Engineer: The binder covers a mostly helical surface of a tetratricopeptide repeat protein from Burkholderiaceae.

The target sequence is: MESDRTYLDAYLNLGCLLSECGRYDDAIEVWCNALLENPDHHLLHFNLGVALEDSGRLEQALIAYRRSIELKHGFADAHFNAARIREELGQQTQAIRHYNAYRTLNRDG

The starting nanobody, numbered sequentially along its chain, is: DVQLVESGGGLVQPGGSLRLSCAASESLFNFLTMAWYRQGPGEQRELVAVIIDEEFKGYADSVKGRFTISRDNAKNMVYLLMSNLRPEDTAVYYCNRLGTGPWGQGTQVTVSS

This is the structural model for those sequences.
Amino acid sequence: MESDRTYLDAYLNLGCLLSECGRYDDAIEVWCNALLENPDHHLLHFNLGVALEDSGRLEQALIAYRRSIELKHGFADAHFNAARIREELGQQTQAIRHYNAYRTLNRDG
Amino acid sequence: DVQLVESGGGLVQPGGSLRLSCAASESLFNFLTMAWYRQGPGEQRELVAVIIDEEFKGYADSVKGRFTISRDNAKNMVYLLMSNLRPEDTAVYYCNRLGTGPWGQGTQVTVSS
């Protein structure tokens, strides 16, 4: 019997290894297949964003990070990465909004 | 407000083909991940195909090799080309961005012998 958890773990391990080796398009394809099995998994959308960012697809990465945040509102890492892209694109107001969200989420409050 | 309108369904014989269309009310660049879902009567909606931008595609095992997802960002359209259709493909088909979200009316595909 096929297990969704088994496929998810394999996708996570393979996608991360491909990204670490700089094979970003291959990693994106792995994330695409993983999202087919787990469409609402915020970390998969985040990892897609990271691979898109590292491959130079900055606006697409922002969309993936936004989706990750929609799926888990308290996901500080997605805000941080989005802020860095907004800064790189010269969009300081939008970057500051993300940095403020990141700071708020990381406070020991 | 984003609206997604599905069309192209109909009645076909087993082994037949259909191309479903999904028209978006705004630029598809804002929808990095687009998908086709289907739902049979009394069943849960299931994901059958996903596309990331125009380059990366994934398919459920049940449709792999028979269905092809594509998109045309210039026309704000997403497509699902279905070939070698089977009775178990009978469902209402929906397009949406990947994940949960507002659903359109869908388009009915009926495959009968």

Analyst: That surface has a hydrophobic middle, including target Cys32, Leu35, Leu36 and Leu48, bordered by charged residues. Every structure and outcome here is computed, with no affinity measurements behind it. Mutations are always in the binder, and each variant is compared with the baseline, the best design so far.

Engineer: Take p.Thr33Ala + p.Leu98Gln. Thr33 in CDR1 grazes target Leu48; Leu98 in CDR3 rests on target Leu35 and Pro39, its backbone hydrogen-bonding to Arg67. Is binding predicted to strengthen?

Analyst: No, it is predicted to weaken greatly, and no reliable pose emerges. Polar glutamine may suit that hydrophobic patch poorly, though either mutation could be responsible.

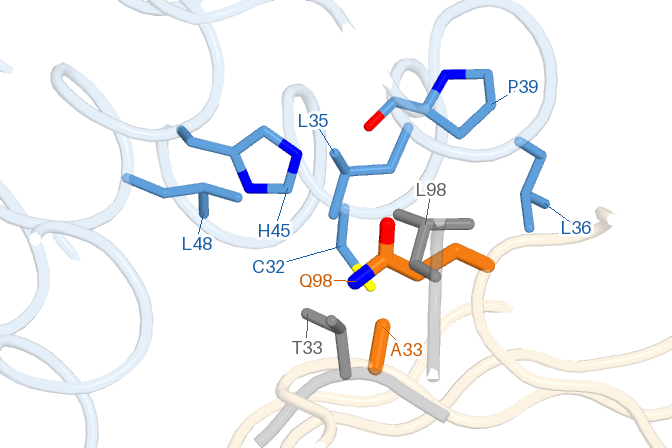
The p.Thr33Ala + p.Leu98Gln sites near target Leu35, Pro39 and Leu48, with old side chains gray, new ones orange and target residues blue. The close-ups each come from a single predicted structure, whose polar contacts are dashed; only those that persist from model to model count as bonds in the text.

Engineer: Assume p.Gly58Asn + p.Arg97Glu + p.Gly99Met. Gly58 in CDR2 skims target Cys32, Asn33 and Leu36. Arg97 salt-bridges target Glu70 near Arg67, and Gly99 skims target Pro39, Asp40 and Arg67. Is binding predicted to drop?

Analyst: Yes, it is predicted to drop, leaving the pose uncertain. Glutamate might repel target Glu70, or the replacements for glycine might not fit.

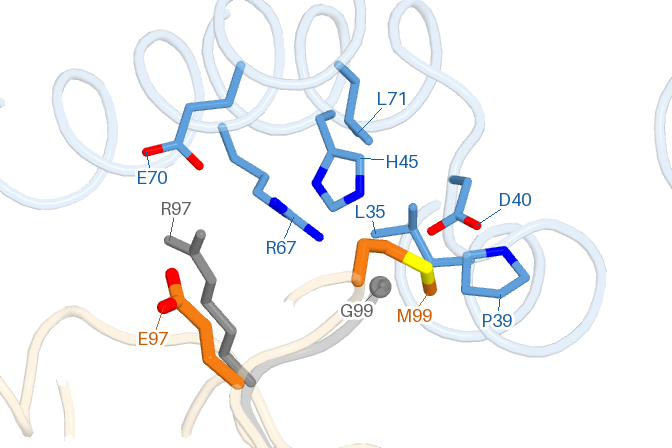
The p.Arg97Glu + p.Gly99Met sites, laid onto the baseline pose, near target Pro39, Arg67 and Glu70.

Engineer: Asn30 in CDR1 makes a backbone hydrogen bond to target Arg66. Explain what p.Asn30Trp does.

Analyst: It severely impairs predicted binding, with no dependable pose. A backbone bond doesn't require asparagine, so the side chain may instead matter for fit or loop shape.

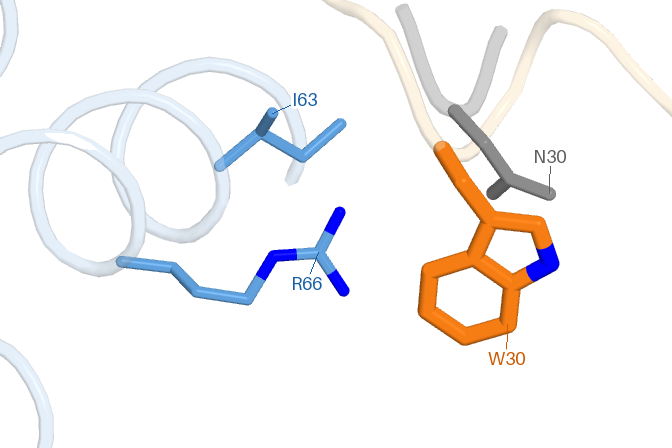
The p.Asn30Trp site beside target Ile63 and Arg66.

Engineer: Phe31 in CDR1 has no steady target contact. Glu55 in CDR2 salt-bridges target Arg57 but lies near negative Asp25. Does p.Phe31Ser + p.Glu55Lys tighten or loosen the modelled complex?

Analyst: It loosens it, and the pose is unresolved. Losing a ring and reversing a charge come together, so neither can be blamed separately.

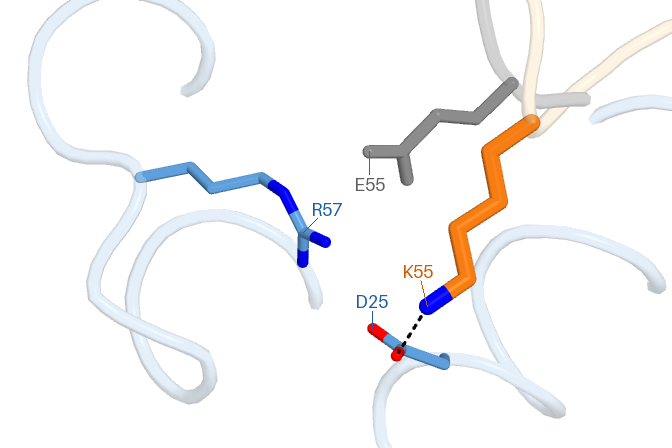
The p.Glu55Lys site beside target Asp25 and Arg57.

Engineer: What happens with p.Phe29Ala + p.Phe56Pro + p.Leu98Val? Phe29 in CDR1 brushes target Ile63, Phe56 in CDR2 covers target Asp25, Ile28, Glu29 and Cys32, and Leu98 sits on target Leu35 and Pro39.

Analyst: Predicted binding stays about level. Ala29 still brushes target Ile63, Pro56 keeps only target Ile28 and Cys32, and Glu55 loses its salt bridge. Val98 retains leucine's contacts and adds target His45, so gains may offset losses.

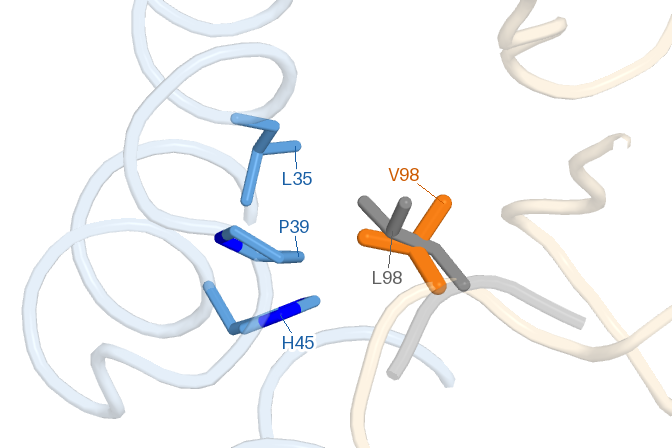
The p.Leu98Val site beside target Leu35, Pro39 and His45.

Engineer: How does p.Glu55Lys + p.Lys57Ile stack up against the baseline? Glu55 pairs with target Arg57, and the binder's Lys57 grazes target Cys32.

Analyst: Ahead in predicted binding, so it becomes the baseline. Lys55 salt-bridges target Asp25, though it now has a like charge nearby in Arg57. Ile57 still only grazes target Cys32, while Leu98 gains target His45. The new pairing may help, but Lys55 also appeared in a losing variant, so context seems to matter.

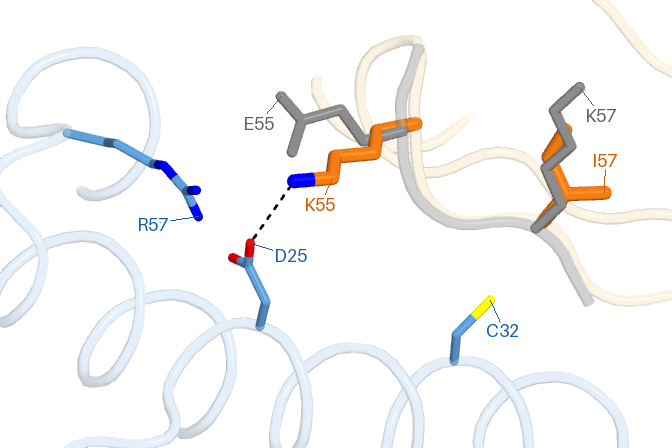
The p.Glu55Lys + p.Lys57Ile sites near target Asp25, Cys32 and Arg57.

Engineer: Is p.Lys55Ser + p.Tyr59Ala + p.Leu98Trp expected to strengthen binding? Lys55 pairs with target Asp25, Tyr59 in CDR2 brushes target Leu36, and Leu98 contacts target Leu35, Pro39 and His45.

Analyst: No, predicted binding weakens sharply, with no trustworthy pose. Serine cannot keep the salt bridge, and tryptophan may overfill a site that accepts leucine or valine.

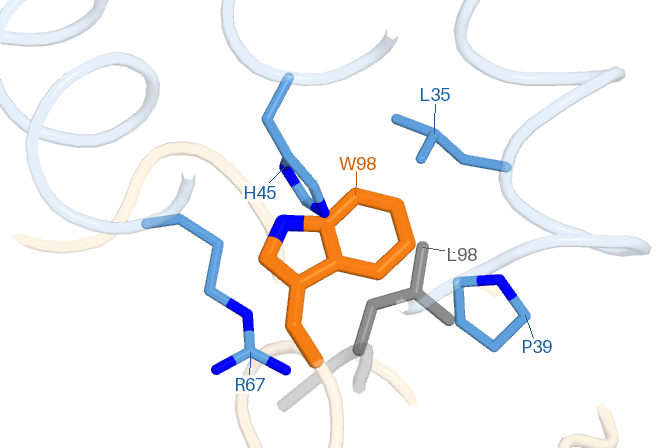
The p.Leu98Trp site among target Leu35, Pro39, His45 and Arg67.

Engineer: Suppose p.Asn30Thr + p.Leu32Phe + p.Gly58Glu. Asn30 now just skims target Ile63 and Arg66. Leu32 in CDR1 nestles among target Leu48, Leu52, Gln60, Ile63 and Ala64, and Gly58 skims target Cys32 and Leu36. Does predicted binding fall?

Analyst: Yes, it is predicted to fall steeply, with no settled pose. Phenylalanine may crowd leucine's niche, or glutamate may sit badly against hydrophobic residues. No single cause is isolated.

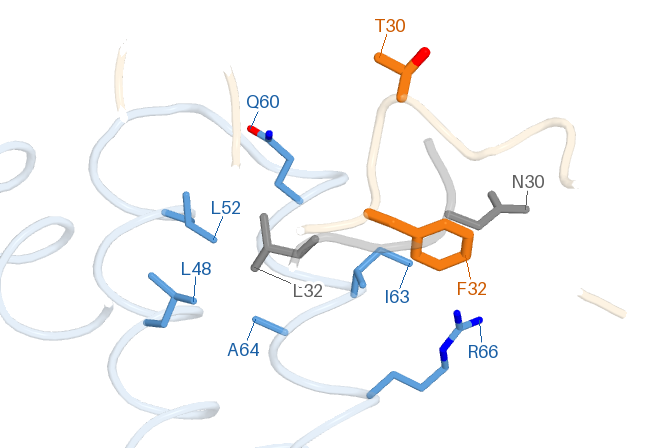
The p.Asn30Thr + p.Leu32Phe sites near target Leu48, Leu52, Gln60, Ile63 and Arg66.

Engineer: Explain the effect of p.Gly58Phe + p.Leu98Ala + p.Gly99Pro. The glycines lie lightly against target Cys32 and Leu36, and Pro39, Asp40 and Arg67, respectively. Leu98 fills the target's Leu35 patch.

Analyst: It badly impairs modelled binding, and the placement is uncertain. Phenylalanine could clash, alanine offers less packing surface, and proline restricts the backbone.

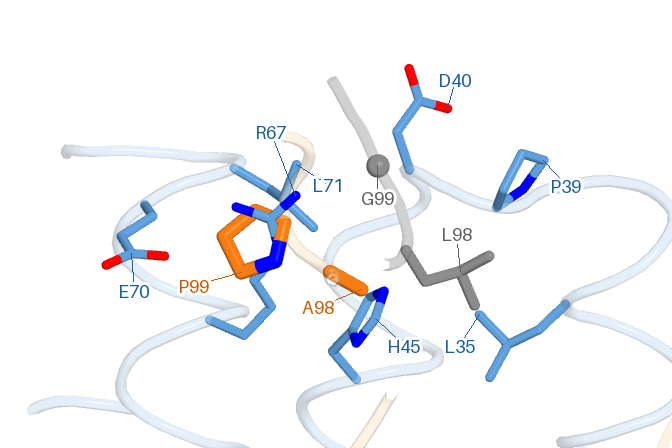
The p.Leu98Ala + p.Gly99Pro sites, laid onto the baseline pose, near target Leu35, Pro39 and Arg67.

Engineer: Phe31 still lacks a steady target contact. Does p.Phe31Ser alone tighten or loosen the modelled complex?

Analyst: It loosens it greatly. Ser31 has no steady contact either, and Thr100 even gains a backbone hydrogen bond to target Arg67. The contacts don't explain the loss; perhaps the ring supports CDR1's shape.

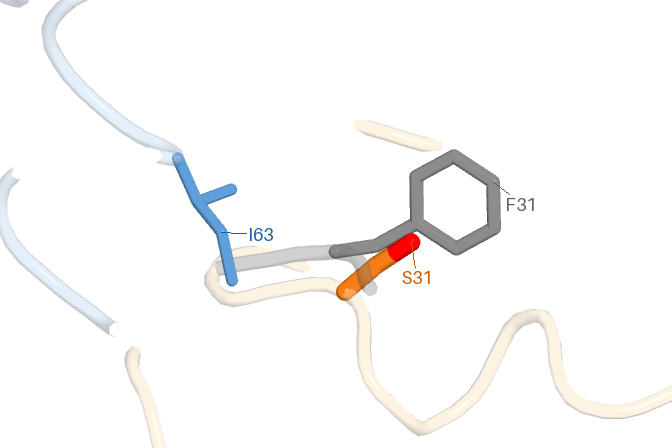
The p.Phe31Ser site with target Ile63.

Engineer: In the baseline, Thr100 in CDR3 makes only glancing contact with target Asp40 and Arg67. What happens with p.Thr100Gly?

Analyst: Binding is predicted to improve, and this becomes the baseline. Gly100 forms a backbone hydrogen bond to target Arg67, and Gly99 bonds backbone to backbone with target Pro39. Glycine's flexibility may let the loop settle closer.

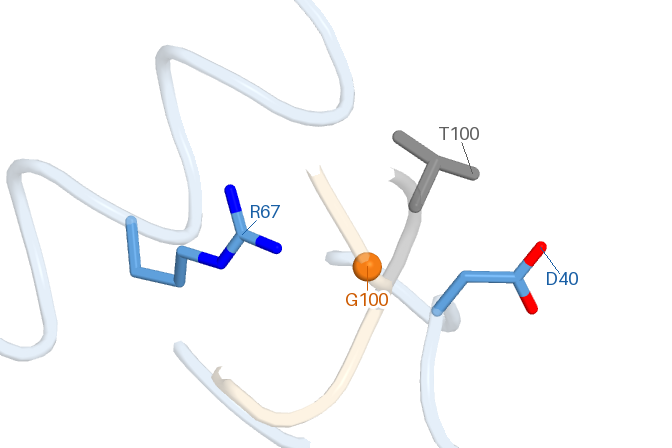
The p.Thr100Gly site beside target Asp40 and Arg67.

Engineer: How does p.Phe31Ser + p.Thr33Ile compare? Phe31 makes no lasting contact, and Thr33 grazes target Leu48.

Analyst: Far behind in the predictions. Ser31 brushes target Ile63, and Ile33 target Leu35 and Leu48. Elsewhere, framework Leu47 loses target Pro39, Asp53 its hydrogen bond to target Gln60, and Phe56 its packing against target Cys32. That suggests the binder shifts.

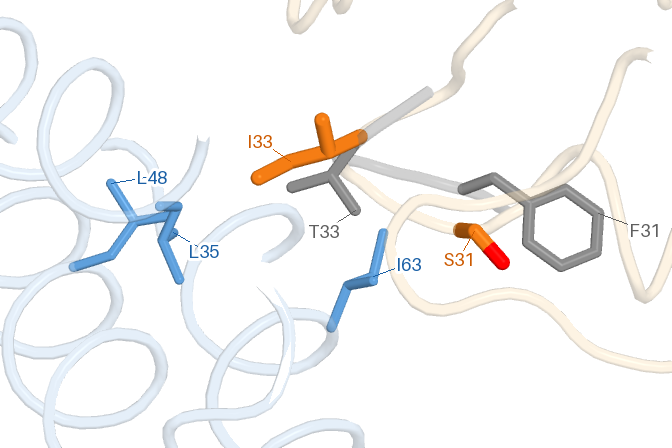
The p.Phe31Ser + p.Thr33Ile sites near target Leu35, Leu48 and Ile63.

Engineer: Is p.Phe31Ser + p.Thr33Ile + p.Ile52Val expected to strengthen binding? The added position, Ile52 in CDR2, presses against target Cys32 and Leu48.

Analyst: No, computed binding weakens greatly, without a reliable pose. Valine might leave a gap, but the other two mutations already fare badly without it.

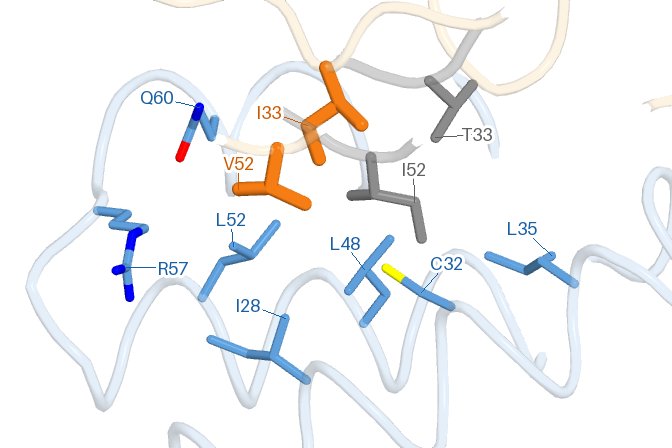
The p.Thr33Ile + p.Ile52Val sites near target Cys32, Leu35 and Leu48.

Engineer: Assume only p.Thr33Ile, at that light contact with target Leu48. Is binding predicted to drop?

Analyst: Yes, it is predicted to drop heavily, with no clear pose. Isoleucine adds bulk and removes a hydroxyl, which these particular neighbors may not accommodate.

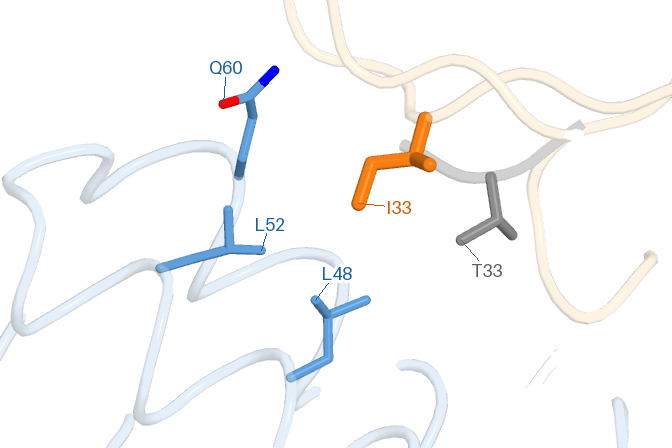
The p.Thr33Ile site near target Leu48, Leu52 and Gln60.

Engineer: Asp53 in CDR2 hydrogen-bonds to target Gln60, and Lys55 salt-bridges target Asp25. Explain what p.Asp53Asn + p.Lys55Thr does.

Analyst: It strongly impairs predicted binding and leaves the pose in doubt. Asparagine can still hydrogen-bond, but both charges disappear, and either could matter.

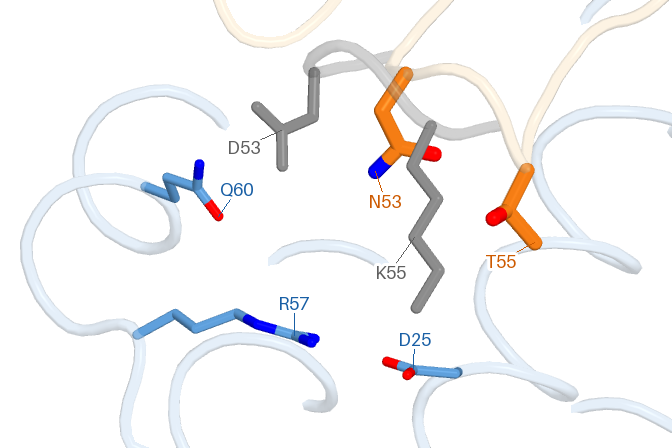
The p.Asp53Asn + p.Lys55Thr sites near target Asp25, Arg57 and Gln60.

Engineer: Does p.Phe29Ser + p.Thr33Ile + p.Val50Ile tighten or loosen the modelled complex? Phe29 brushes target Ile63, Thr33 target Leu48, and Val50 in CDR2 rests on target Leu36.

Analyst: It tightens it, giving a new baseline. Ile50 spans target Cys32, Leu35 and Leu36, Ile33 grazes target Leu35, His45 and Leu48, and Ser29 still brushes target Ile63. Arg97 loses its packing on target Arg67 and its salt bridge to Glu70, and Leu98 its backbone bond. Broader hydrophobic packing may outweigh those losses. Since isoleucine at 33 fares badly alone, its effect evidently depends on the accompanying mutations.

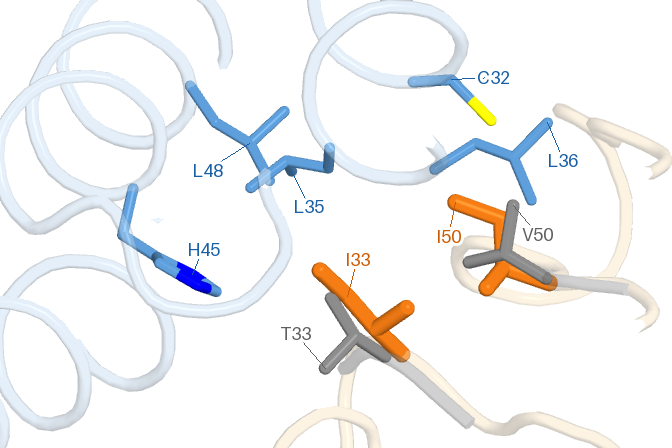
The p.Thr33Ile + p.Val50Ile sites near target Cys32, Leu35, Leu36, His45 and Leu48.

Engineer: What happens with p.Phe31Trp + p.Gly58Ala? Phe31 has no steady contact, and Gly58 skims target Cys32, Asn33 and Leu36.

Analyst: Binding is expected to improve, and both are kept. Ala58 packs against those same target residues, although the binder's Leu32 loses target Leu48 and Leu52. Trp31 makes no steady contact. A methyl group may fill a shallow gap at 58, and tryptophan may support CDR1, but their contributions aren't separated.

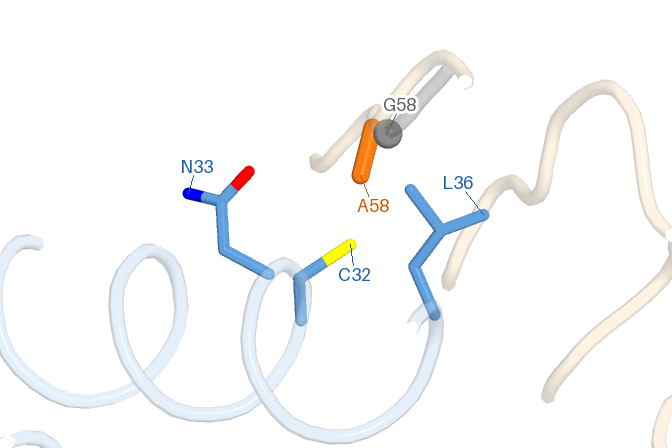
The p.Gly58Ala site against target Cys32, Asn33 and Leu36.

Engineer: Which design comes out best overall?

Analyst: That last variant, with a confidently modelled interface and predicted binding far better than at the start. It carries p.Phe29Ser + p.Phe31Trp + p.Thr33Ile + p.Val50Ile + p.Glu55Lys + p.Lys57Ile + p.Gly58Ala + p.Thr100Gly.

Its sequence is: DVQLVESGGGLVQPGGSLRLSCAASESLSNWLIMAWYRQGPGEQRELVAIIIDEKFIAYADSVKGRFTISRDNAKNMVYLLMSNLRPEDTAVYYCNRLGGGPWGQGTQVTVSS

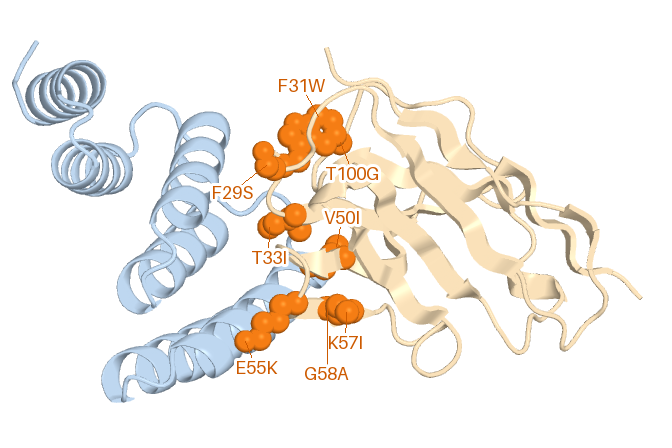
The whole final complex, with the target pale blue, the binder pale orange and side chains that differ from the start as orange spheres.

Engineer: What does this target want from a binder?

Analyst: The predictions favor closely fitted hydrophobic side chains. Binder Leu47, Ile50, Ile52, Phe56 and Ala58 cover the patch around target Cys32 and Leu36. Binder Leu32 meets target Gln60, Ile63 and Ala64, and Leu98 meets target Leu35 and Pro39. At the edges, the favored arrangement has Lys55 pairing with target Asp25, Asp53 bonding to target Gln60, and Asn30's backbone bonding to target Arg66. The predictions also favor an aromatic at 31 and glycine at 100, although Gly100's hydrogen bond is not evident in the final model.

They disfavor tryptophan at 30, serine at 31 and isoleucine at 33 introduced alone. On weaker evidence, drawn from combined mutations, they argue against anything larger than alanine at 58, uncharged residues at 55, and polar, tiny or bulky replacements at 98.